Engineer: An asparagine sits in a loop just past a helix, at the site where our nanobody meets its target, an archease domain-containing protein from unclassified Candidatus Omnitrophota.

The target sequence is MKKFELIEHTADIGVRVYAEDLKELFKNSAQALISLLVNEKKEGRKEKAIKLEAESLEELLVNWLNELISLFFAEKFLFCSCDLEIKENKPLKTLEAKIKGIDFDPYSNKINMEIKAATYHNLKIKKKQDKLEVDIIFDI

The starting nanobody is EVQLVESGGGLVQAGGSLRLSCVASGIELDNGLTAWYRQPPGNERDWVATIINDLTAYADSVKGRFTVSRDNAKNTLYLQMNSLEPEDTATYYCWDRRNKIWGQGTLVTVSS

Backbone model:
Amino acid sequence: MKKFELIEHTADIGVRVYAEDLKELFKNSAQALISLLVNEKKEGRKEKAIKLEAESLEELLVNWLNELISLFFAEKFLFCSCDLEIKENKPLKTLEAKIKGIDFDPYSNKINMEIKAATYHNLKIKKKQDKLEVDIIFDI
Amino acid sequence: EVQLVESGGGLVQAGGSLRLSCVASGIELDNGLTAWYRQPPGNERDWVATIINDLTAYADSVKGRFTVSRDNAKNTLYLQMNSLEPEDTATYYCWDRRNKIWGQGTLVTVSS
Repeated sequence: MKKFELIEHTADIGVRVYAEDLKELFKNSAQALISLLVNEKKEGRKEKAIKLEAESLEELLVNWLNELISLFFAEKFLFCSCDLEIKENKPLKTLEAKIKGIDFDPYSNKINMEIKAATYHNLKIKKKQDKLEVDIIFDI
Repeated sequence: EVQLVESGGGLVQAGGSLRLSCVASGIELDNGLTAWYRQPPGNERDWVATIINDLTAYADSVKGRFTVSRDNAKNTLYLQMNSLEPEDTATYYCWDRRNKIWGQGTLVTVSS
């Protein structure tokens, strides 16, 4: 199954992400972001923990991606892979992740483009037959 | 010194195929965002296709008929155009976002 694809947006850039469940949707969304930032997948050895809460799954997704963007540009940490759990308990949805990544290296860290943030533009997680889909627009 | 040069345009019959090339010099295309645009006679420049890393996107009017690709060893962006229609007649430009430069264009004329 295709994990994500590029979609056109006039002043920004977007991706359409596909998955069979929420865990994979968040993982595939992170991989889409990384594909826009750098050339090749890398294996990461440094671990970090992320815990996020939000009132909706869409907000949780934006917070997840914006955390990864912040780690990349502000803390010079490139996300590579993760194990994550999502709980949809009320009143808040939660994400707990153990991520693996690498330090940003000037010679090995040529980037494809800058990304300022994931946005809420037309953001809606859609269920189509037992599969999930979301269009994510990034501010650049 | 720094430039993008398109080639491969010409006159082709409807239903035919052309492959356009855009060679970059003075810069590296790498896996950054590059794109094809076209300007039909008397009209504004329209987006055709984009490539970044190994991801591609296409305008609805060309989807399924056109394929964008890049050969980093040759520092060249390609547009394979199949099943050409008279409406595809335009000057085709390549564009590189990182350096914010355009090529000078190559004319494609599709006759009925």

Analyst: That is the target's Asn39, numbering each chain sequentially rather than by an antibody scheme. The site also includes strand residues Phe4, Leu6 and Ile13, helix residues Ser35 and Leu36, and loop residues Lys110 to Met113 and Ile140. Every structure and outcome here is computed, and nothing is measured.

Engineer: Each variant is compared with the working design, the best so far. What about leucine in place of both the binder's Asn31 in CDR1 and Asn53 in CDR2?

Analyst: That ranks far worse, with no reliable binding pose predicted. Originally, Asn31 hydrogen-bonds to the target's Asn39, and Asn53 to the backbone of Ser35, Val38 and Asn39. Leucine side chains cannot make such bonds, though the swaps' separate effects are unknown.

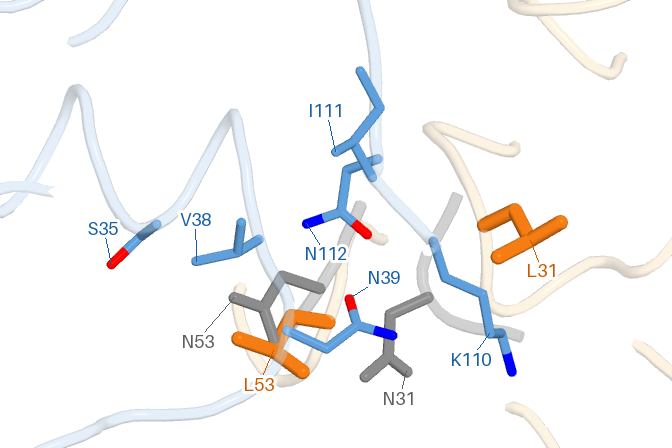
Leucines in place of Asn31 and Asn53 near target Ser35, Val38 and Asn39, with old side chains gray, new ones orange and target residues blue. Throughout, dashed lines are the polar contacts of just the one model drawn; the text counts only contacts that most of the models share.

Engineer: And isoleucine in place of Arg98, in CDR3?

Analyst: It ranks worse. Arginine donates a hydrogen bond to the backbone of the target's Ile111, while isoleucine rests against Met113. That nonpolar contact apparently doesn't repay the lost bond.

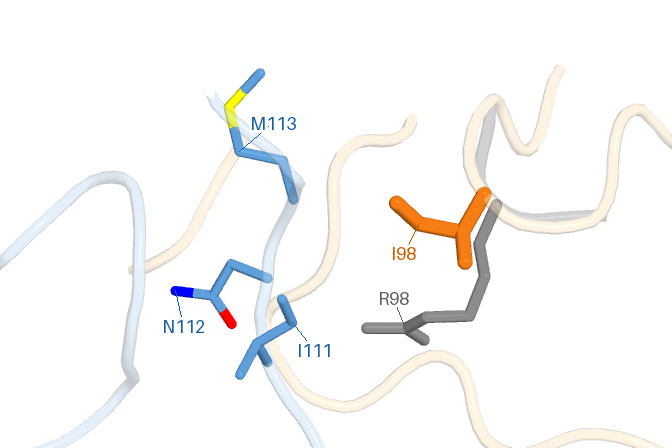
Isoleucine in place of Arg98, beside target Ile111, Asn112 and Met113.

Engineer: Suppose we put threonine in place of Asn53 and leucine in place of Arg98?

Analyst: The pair ranks far worse. Threonine only grazes the target's Ser35, Val38, Asn39 and Asn112, and leucine finds no lasting partner. Both positions lose their bonds to the target backbone, so either could be responsible.

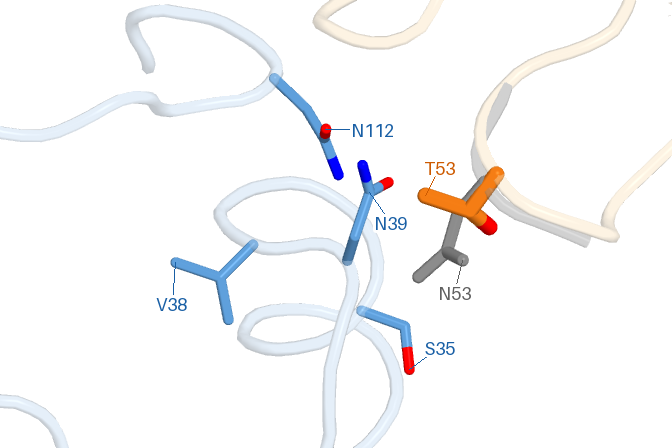
Threonine in place of Asn53, with target Ser35, Val38, Asn39 and Asn112.

Engineer: How does lysine in place of Asn53 fare?

Analyst: Worse than the working design. Lysine still bonds to the target's Asn39 backbone, but not to Ser35 or Val38. The binder's Arg97 gains a bond to the Ile140 backbone, while its Thr50 leaves Leu6. Asparagine's compact amide seems to fit this helix end better than a long, charged chain.

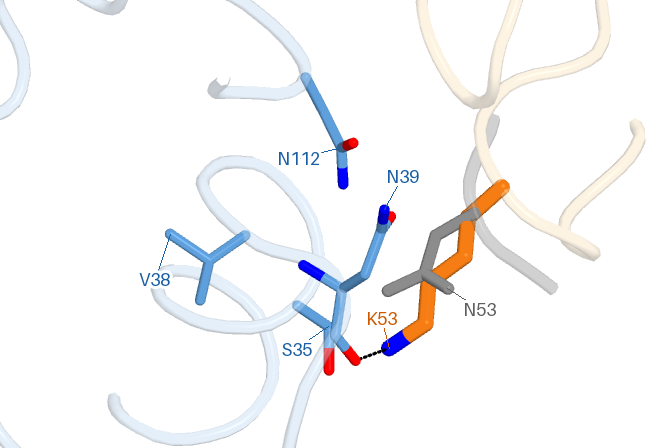
Lysine in place of Asn53, near target Ser35, Val38 and Asn39.

Engineer: What happens with histidine in place of Arg97, in CDR3?

Analyst: This variant ranks better and becomes the working design. Both residues lie against the target's Ile140, so the contacts don't explain the gain. A compact, largely uncharged ring may suit that nonpolar neighbor.

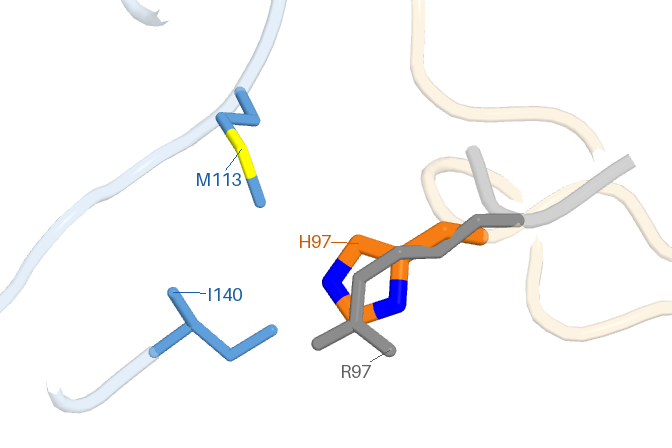
Histidine in place of Arg97, beside target Met113 and Ile140.

Engineer: With His97 kept, what about glutamine in place of Asp30 in CDR1 and tyrosine in place of Leu55 in CDR2?

Analyst: Together they rank far worse. Aspartate's salt bridge to the target's Lys110 becomes a neutral hydrogen bond. Tyrosine keeps leucine's contacts with Phe4 and Leu6 and adds Ser35. The binder's Tyr37 gains a bond to the target's Thr10 backbone, but Thr50 loses Leu6. Either the missing charge or the added bulk might be costly.

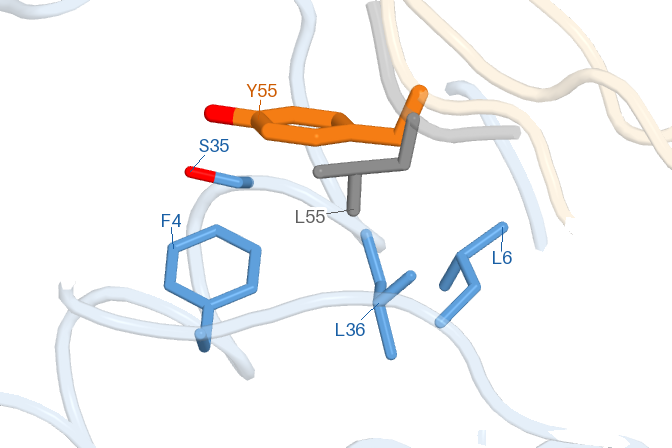
Tyrosine in place of Leu55, among target Phe4, Leu6, Ser35 and Leu36.

Engineer: Take glutamate in place of Leu33 in CDR1, with alanine in place of Thr50 in CDR2.

Analyst: That combination ranks far worse. Leu33 sits against the target's Met113, whereas glutamate merely brushes it, along with Ile13, Asn112 and Ile140. Alanine, shorter than threonine, scarcely reaches Leu6. Both swaps loosen contact with nonpolar side chains, a plausible cause.

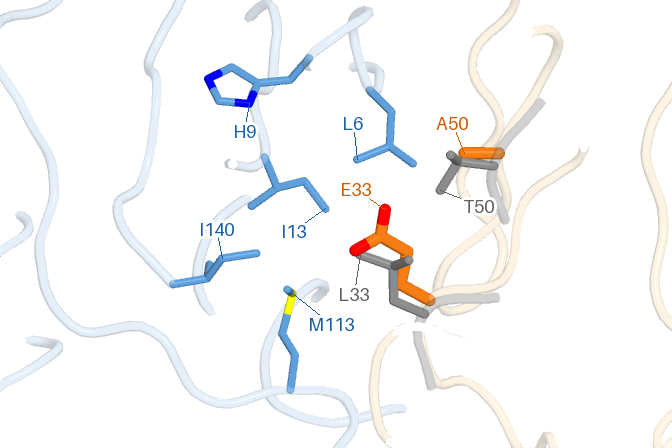
Glutamate in place of Leu33 and alanine in place of Thr50, with target Leu6, Ile13 and Met113.

Engineer: How about glutamine in place of Asn31 and tyrosine in place of Asn53?

Analyst: The ranking is far worse. Glutamine touches the target's Asn39 but loses the hydrogen bond. Tyrosine bonds to the Asn39 backbone instead of Ser35 and Val38, and the binder's Thr50 parts from Leu6. That resembles the lysine result at 53, though glutamine may contribute too.

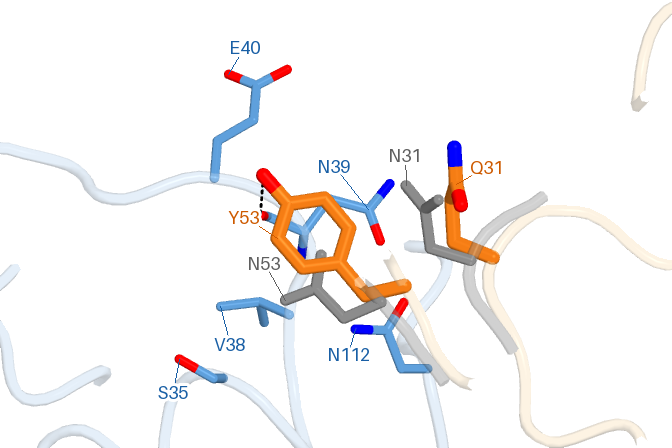
Glutamine in place of Asn31 and tyrosine in place of Asn53, around target Ser35, Val38 and Asn39.

Engineer: And glutamate in place of Leu33 with glutamine in place of Asn53?

Analyst: This ranks far worse, and the prediction settles on no trustworthy arrangement. Leucine's contact with the target's Met113 and asparagine's bonds to Ser35 and Val38 are both at stake. Glutamine keeps the amide on a longer arm, but its effect can't be separated from glutamate's.

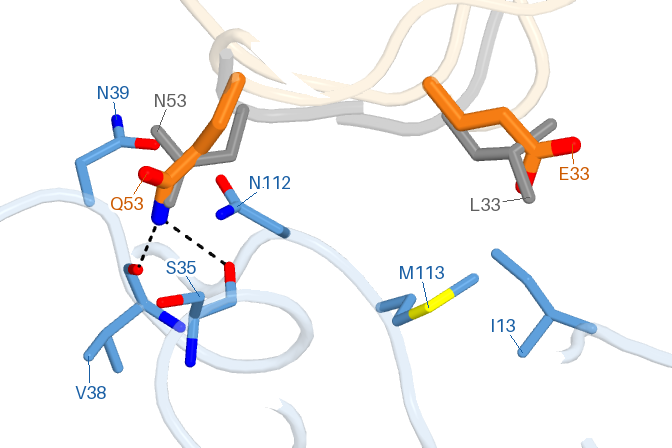
Glutamate in place of Leu33 and glutamine in place of Asn53, near target Ser35, Val38 and Met113.

Engineer: What does tyrosine in place of His97 do?

Analyst: It ranks worse, so histidine stays. Tyrosine also leans on the target's Ile140, leaving no clear explanation in the contacts. Since histidine outranks both arginine and tyrosine, smaller size may matter here.

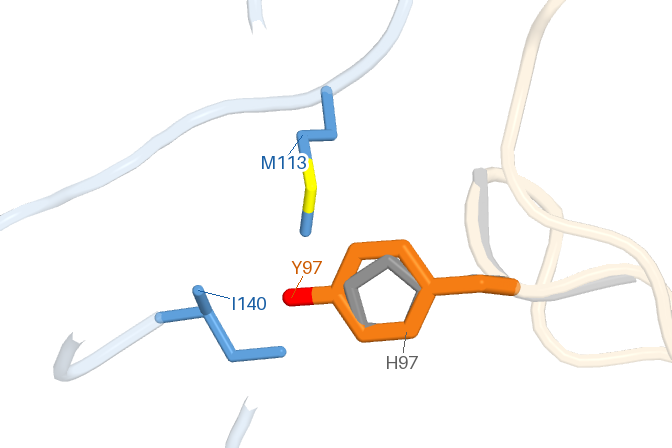
Tyrosine in place of His97, beside target Met113 and Ile140.

Engineer: And tyrosine in place of Asn31?

Analyst: That one ranks better, and Tyr31 joins His97 in the working design. The hydrogen bond to the target's Asn39 goes, but the contact remains. A broad ring lying against that residue may be worth more than an exposed hydrogen bond, which must compete with water.

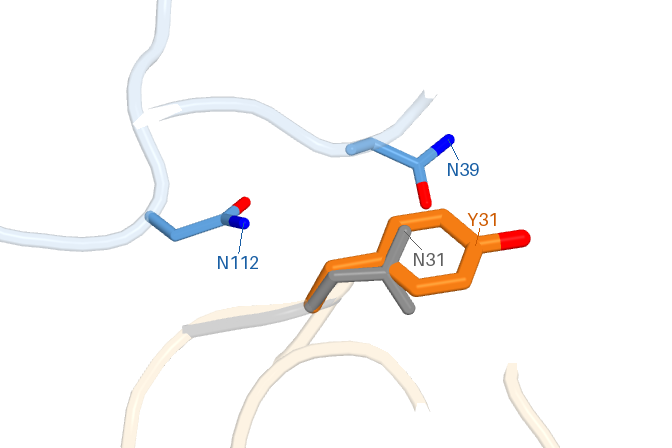
Tyrosine in place of Asn31, with target Asn39 and Asn112.

Engineer: What about phenylalanine in place of Asn53?

Analyst: The variant ranks far worse. The ring presses against the target's Ser35 and Asn39 but cannot replace the hydrogen bonds to the Ser35 and Val38 backbone. As a lone swap, it suggests that this spot needs a polar partner more than added surface.

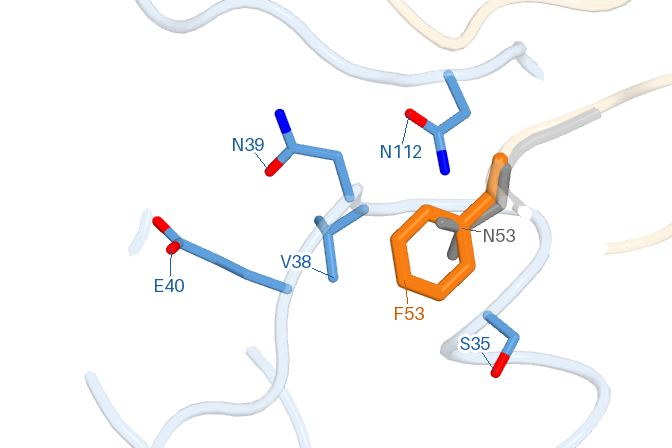
Phenylalanine in place of Asn53, near target Ser35, Val38 and Asn39.

Engineer: How does glutamate in place of Leu33 do by itself?

Analyst: Far worse than the working design. Leucine's contact with the target's Met113 gives way to glancing touches on Asn112 and Met113. A charge is probably unwelcome on this greasy patch, and it could account for much of the loss in the earlier pairs containing it.

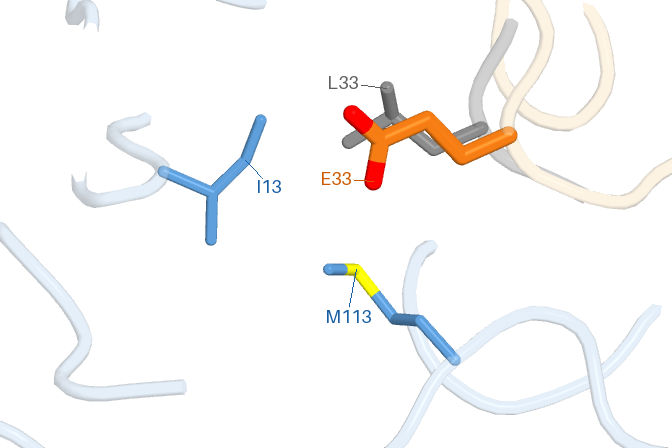
Glutamate in place of Leu33, beside target Ile13 and Met113.

Engineer: Consider histidine in place of Tyr31 and proline in place of Leu55.

Analyst: They rank far worse, without a dependable predicted complex. Tyr31 covers the target's Asn39, and Leu55 covers Phe4 and Leu6. Histidine offers a smaller ring, and proline could distort CDR2, but neither can be singled out.

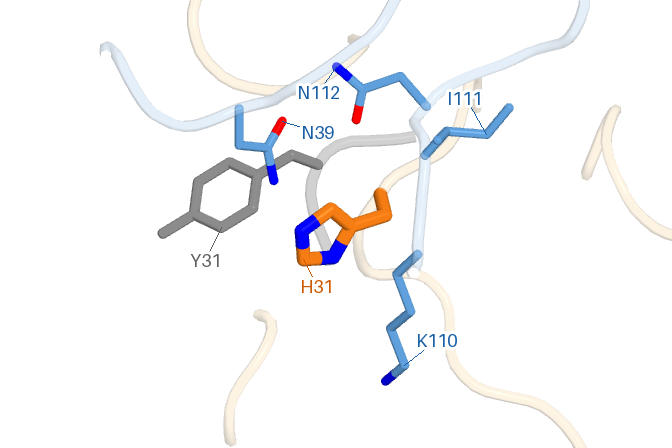
Histidine in place of Tyr31, with target Asn39, Lys110, Ile111 and Asn112.

Engineer: And just leucine in place of Tyr31?

Analyst: Leucine ranks far worse. It touches the target's Asn39 as tyrosine does, so the contacts alone don't account for the drop. Nonpolar bulk seems insufficient, and tyrosine's flat ring or hydroxyl may be what counts.

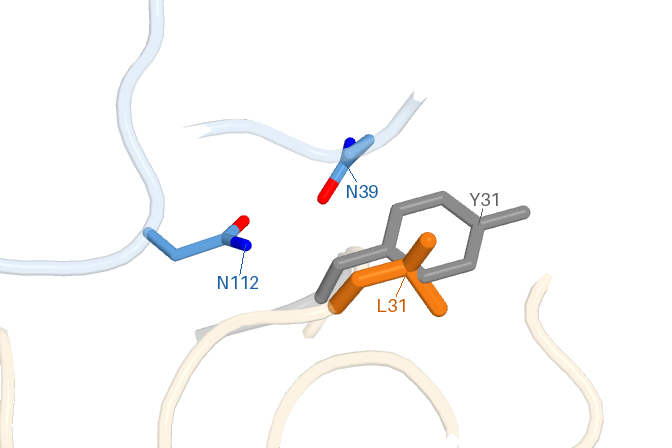
Leucine in place of Tyr31, near target Asn39 and Asn112.

Engineer: What comes of isoleucine in place of Leu33?

Analyst: It ranks worse. Isoleucine keeps the target's Met113 and adds Ile13. Nearby, the binder's Asp30 stops resting on Lys110 and bonds through its backbone to Asn39, while Tyr31 gains Lys110 and Ile111. Branching nearer the backbone may shift CDR1, but these contacts don't clearly explain the decline.

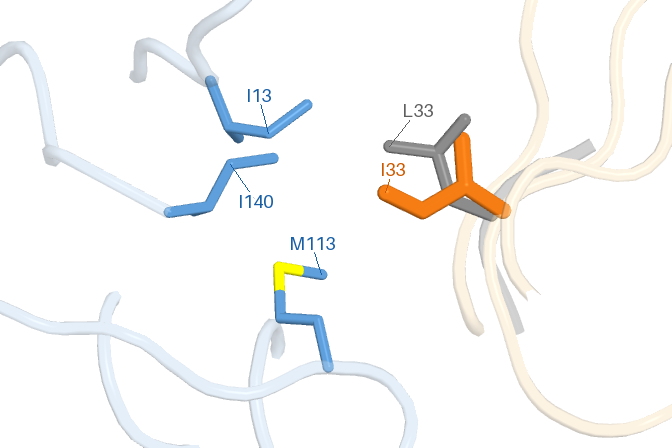
Isoleucine in place of Leu33, with target Ile13, Met113 and Ile140.

Engineer: And glutamate in place of Asp30 with histidine in place of Thr34, both in CDR1?

Analyst: This pair ranks better and is carried forward. Position 30 gives up its salt bridge to the target's Lys110 and makes a backbone hydrogen bond to Asn39. Neither threonine nor histidine at 34 holds a consistent target contact. The binder's Tyr31 now reaches Lys110, and its Gly32 backbone bonds to Asn112. CDR1 appears to reseat, though neither swap can take the credit alone.

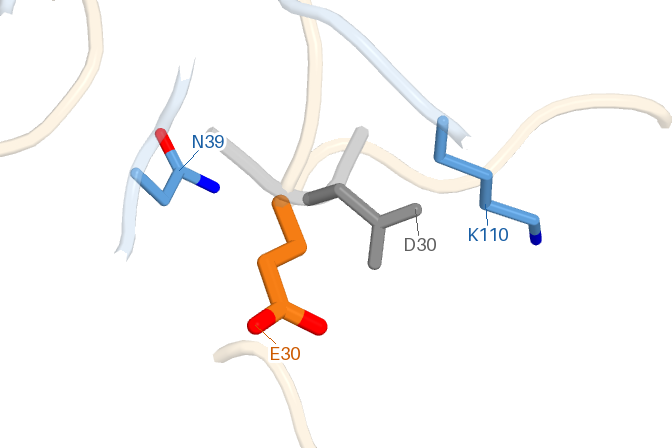
Glutamate in place of Asp30, beside target Asn39 and Lys110.

Engineer: Which design is best overall?

Analyst: That last one, carrying Glu30, Tyr31, His34 and His97. It ranks far better than the start, with a confidently predicted interface.

Its sequence is EVQLVESGGGLVQAGGSLRLSCVASGIELEYGLHAWYRQPPGNERDWVATIINDLTAYADSVKGRFTVSRDNAKNTLYLQMNSLEPEDTATYYCWDHRNKIWGQGTLVTVSS

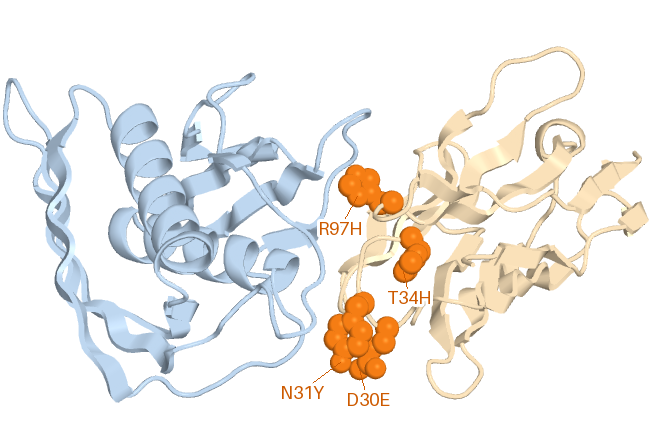
The whole final complex, with the target pale blue, the binder pale orange and side chains that differ from the start as orange spheres.

Engineer: So what does this target want from a binder?

Analyst: The predictions favor polar partners for its backbone, alongside close-fitting nonpolar contacts. The binder's Asn53 bonds to the backbone of Ser35 and Val38, and every variant replacing it ranks lower. Arg98 does the same job at Ile111 and Asn112.

For packing, they favor Leu33 against the target's Ile13 and Met113, Tyr31 against Asn39 and Lys110, and compact His97 beside Ile140. The binder's Thr50, Leu55 and Ala57 cover Leu6, Ile52 spans Leu6, Ile13, Leu36, Asn112 and Met113, and framework Trp47 meets Glu8, though none of these is tested alone. In the final model, the binder's Glu28 supplies the salt bridge to Lys110, while the Glu30 and Gly32 backbones bond to Asn39 and Asn112.

The predictions argue against a negative charge at binder position 33, long or aromatic side chains at 53, aliphatic replacements at 31 or 98, and tyrosine at 97. Extra contacts alone don't guarantee a better rank.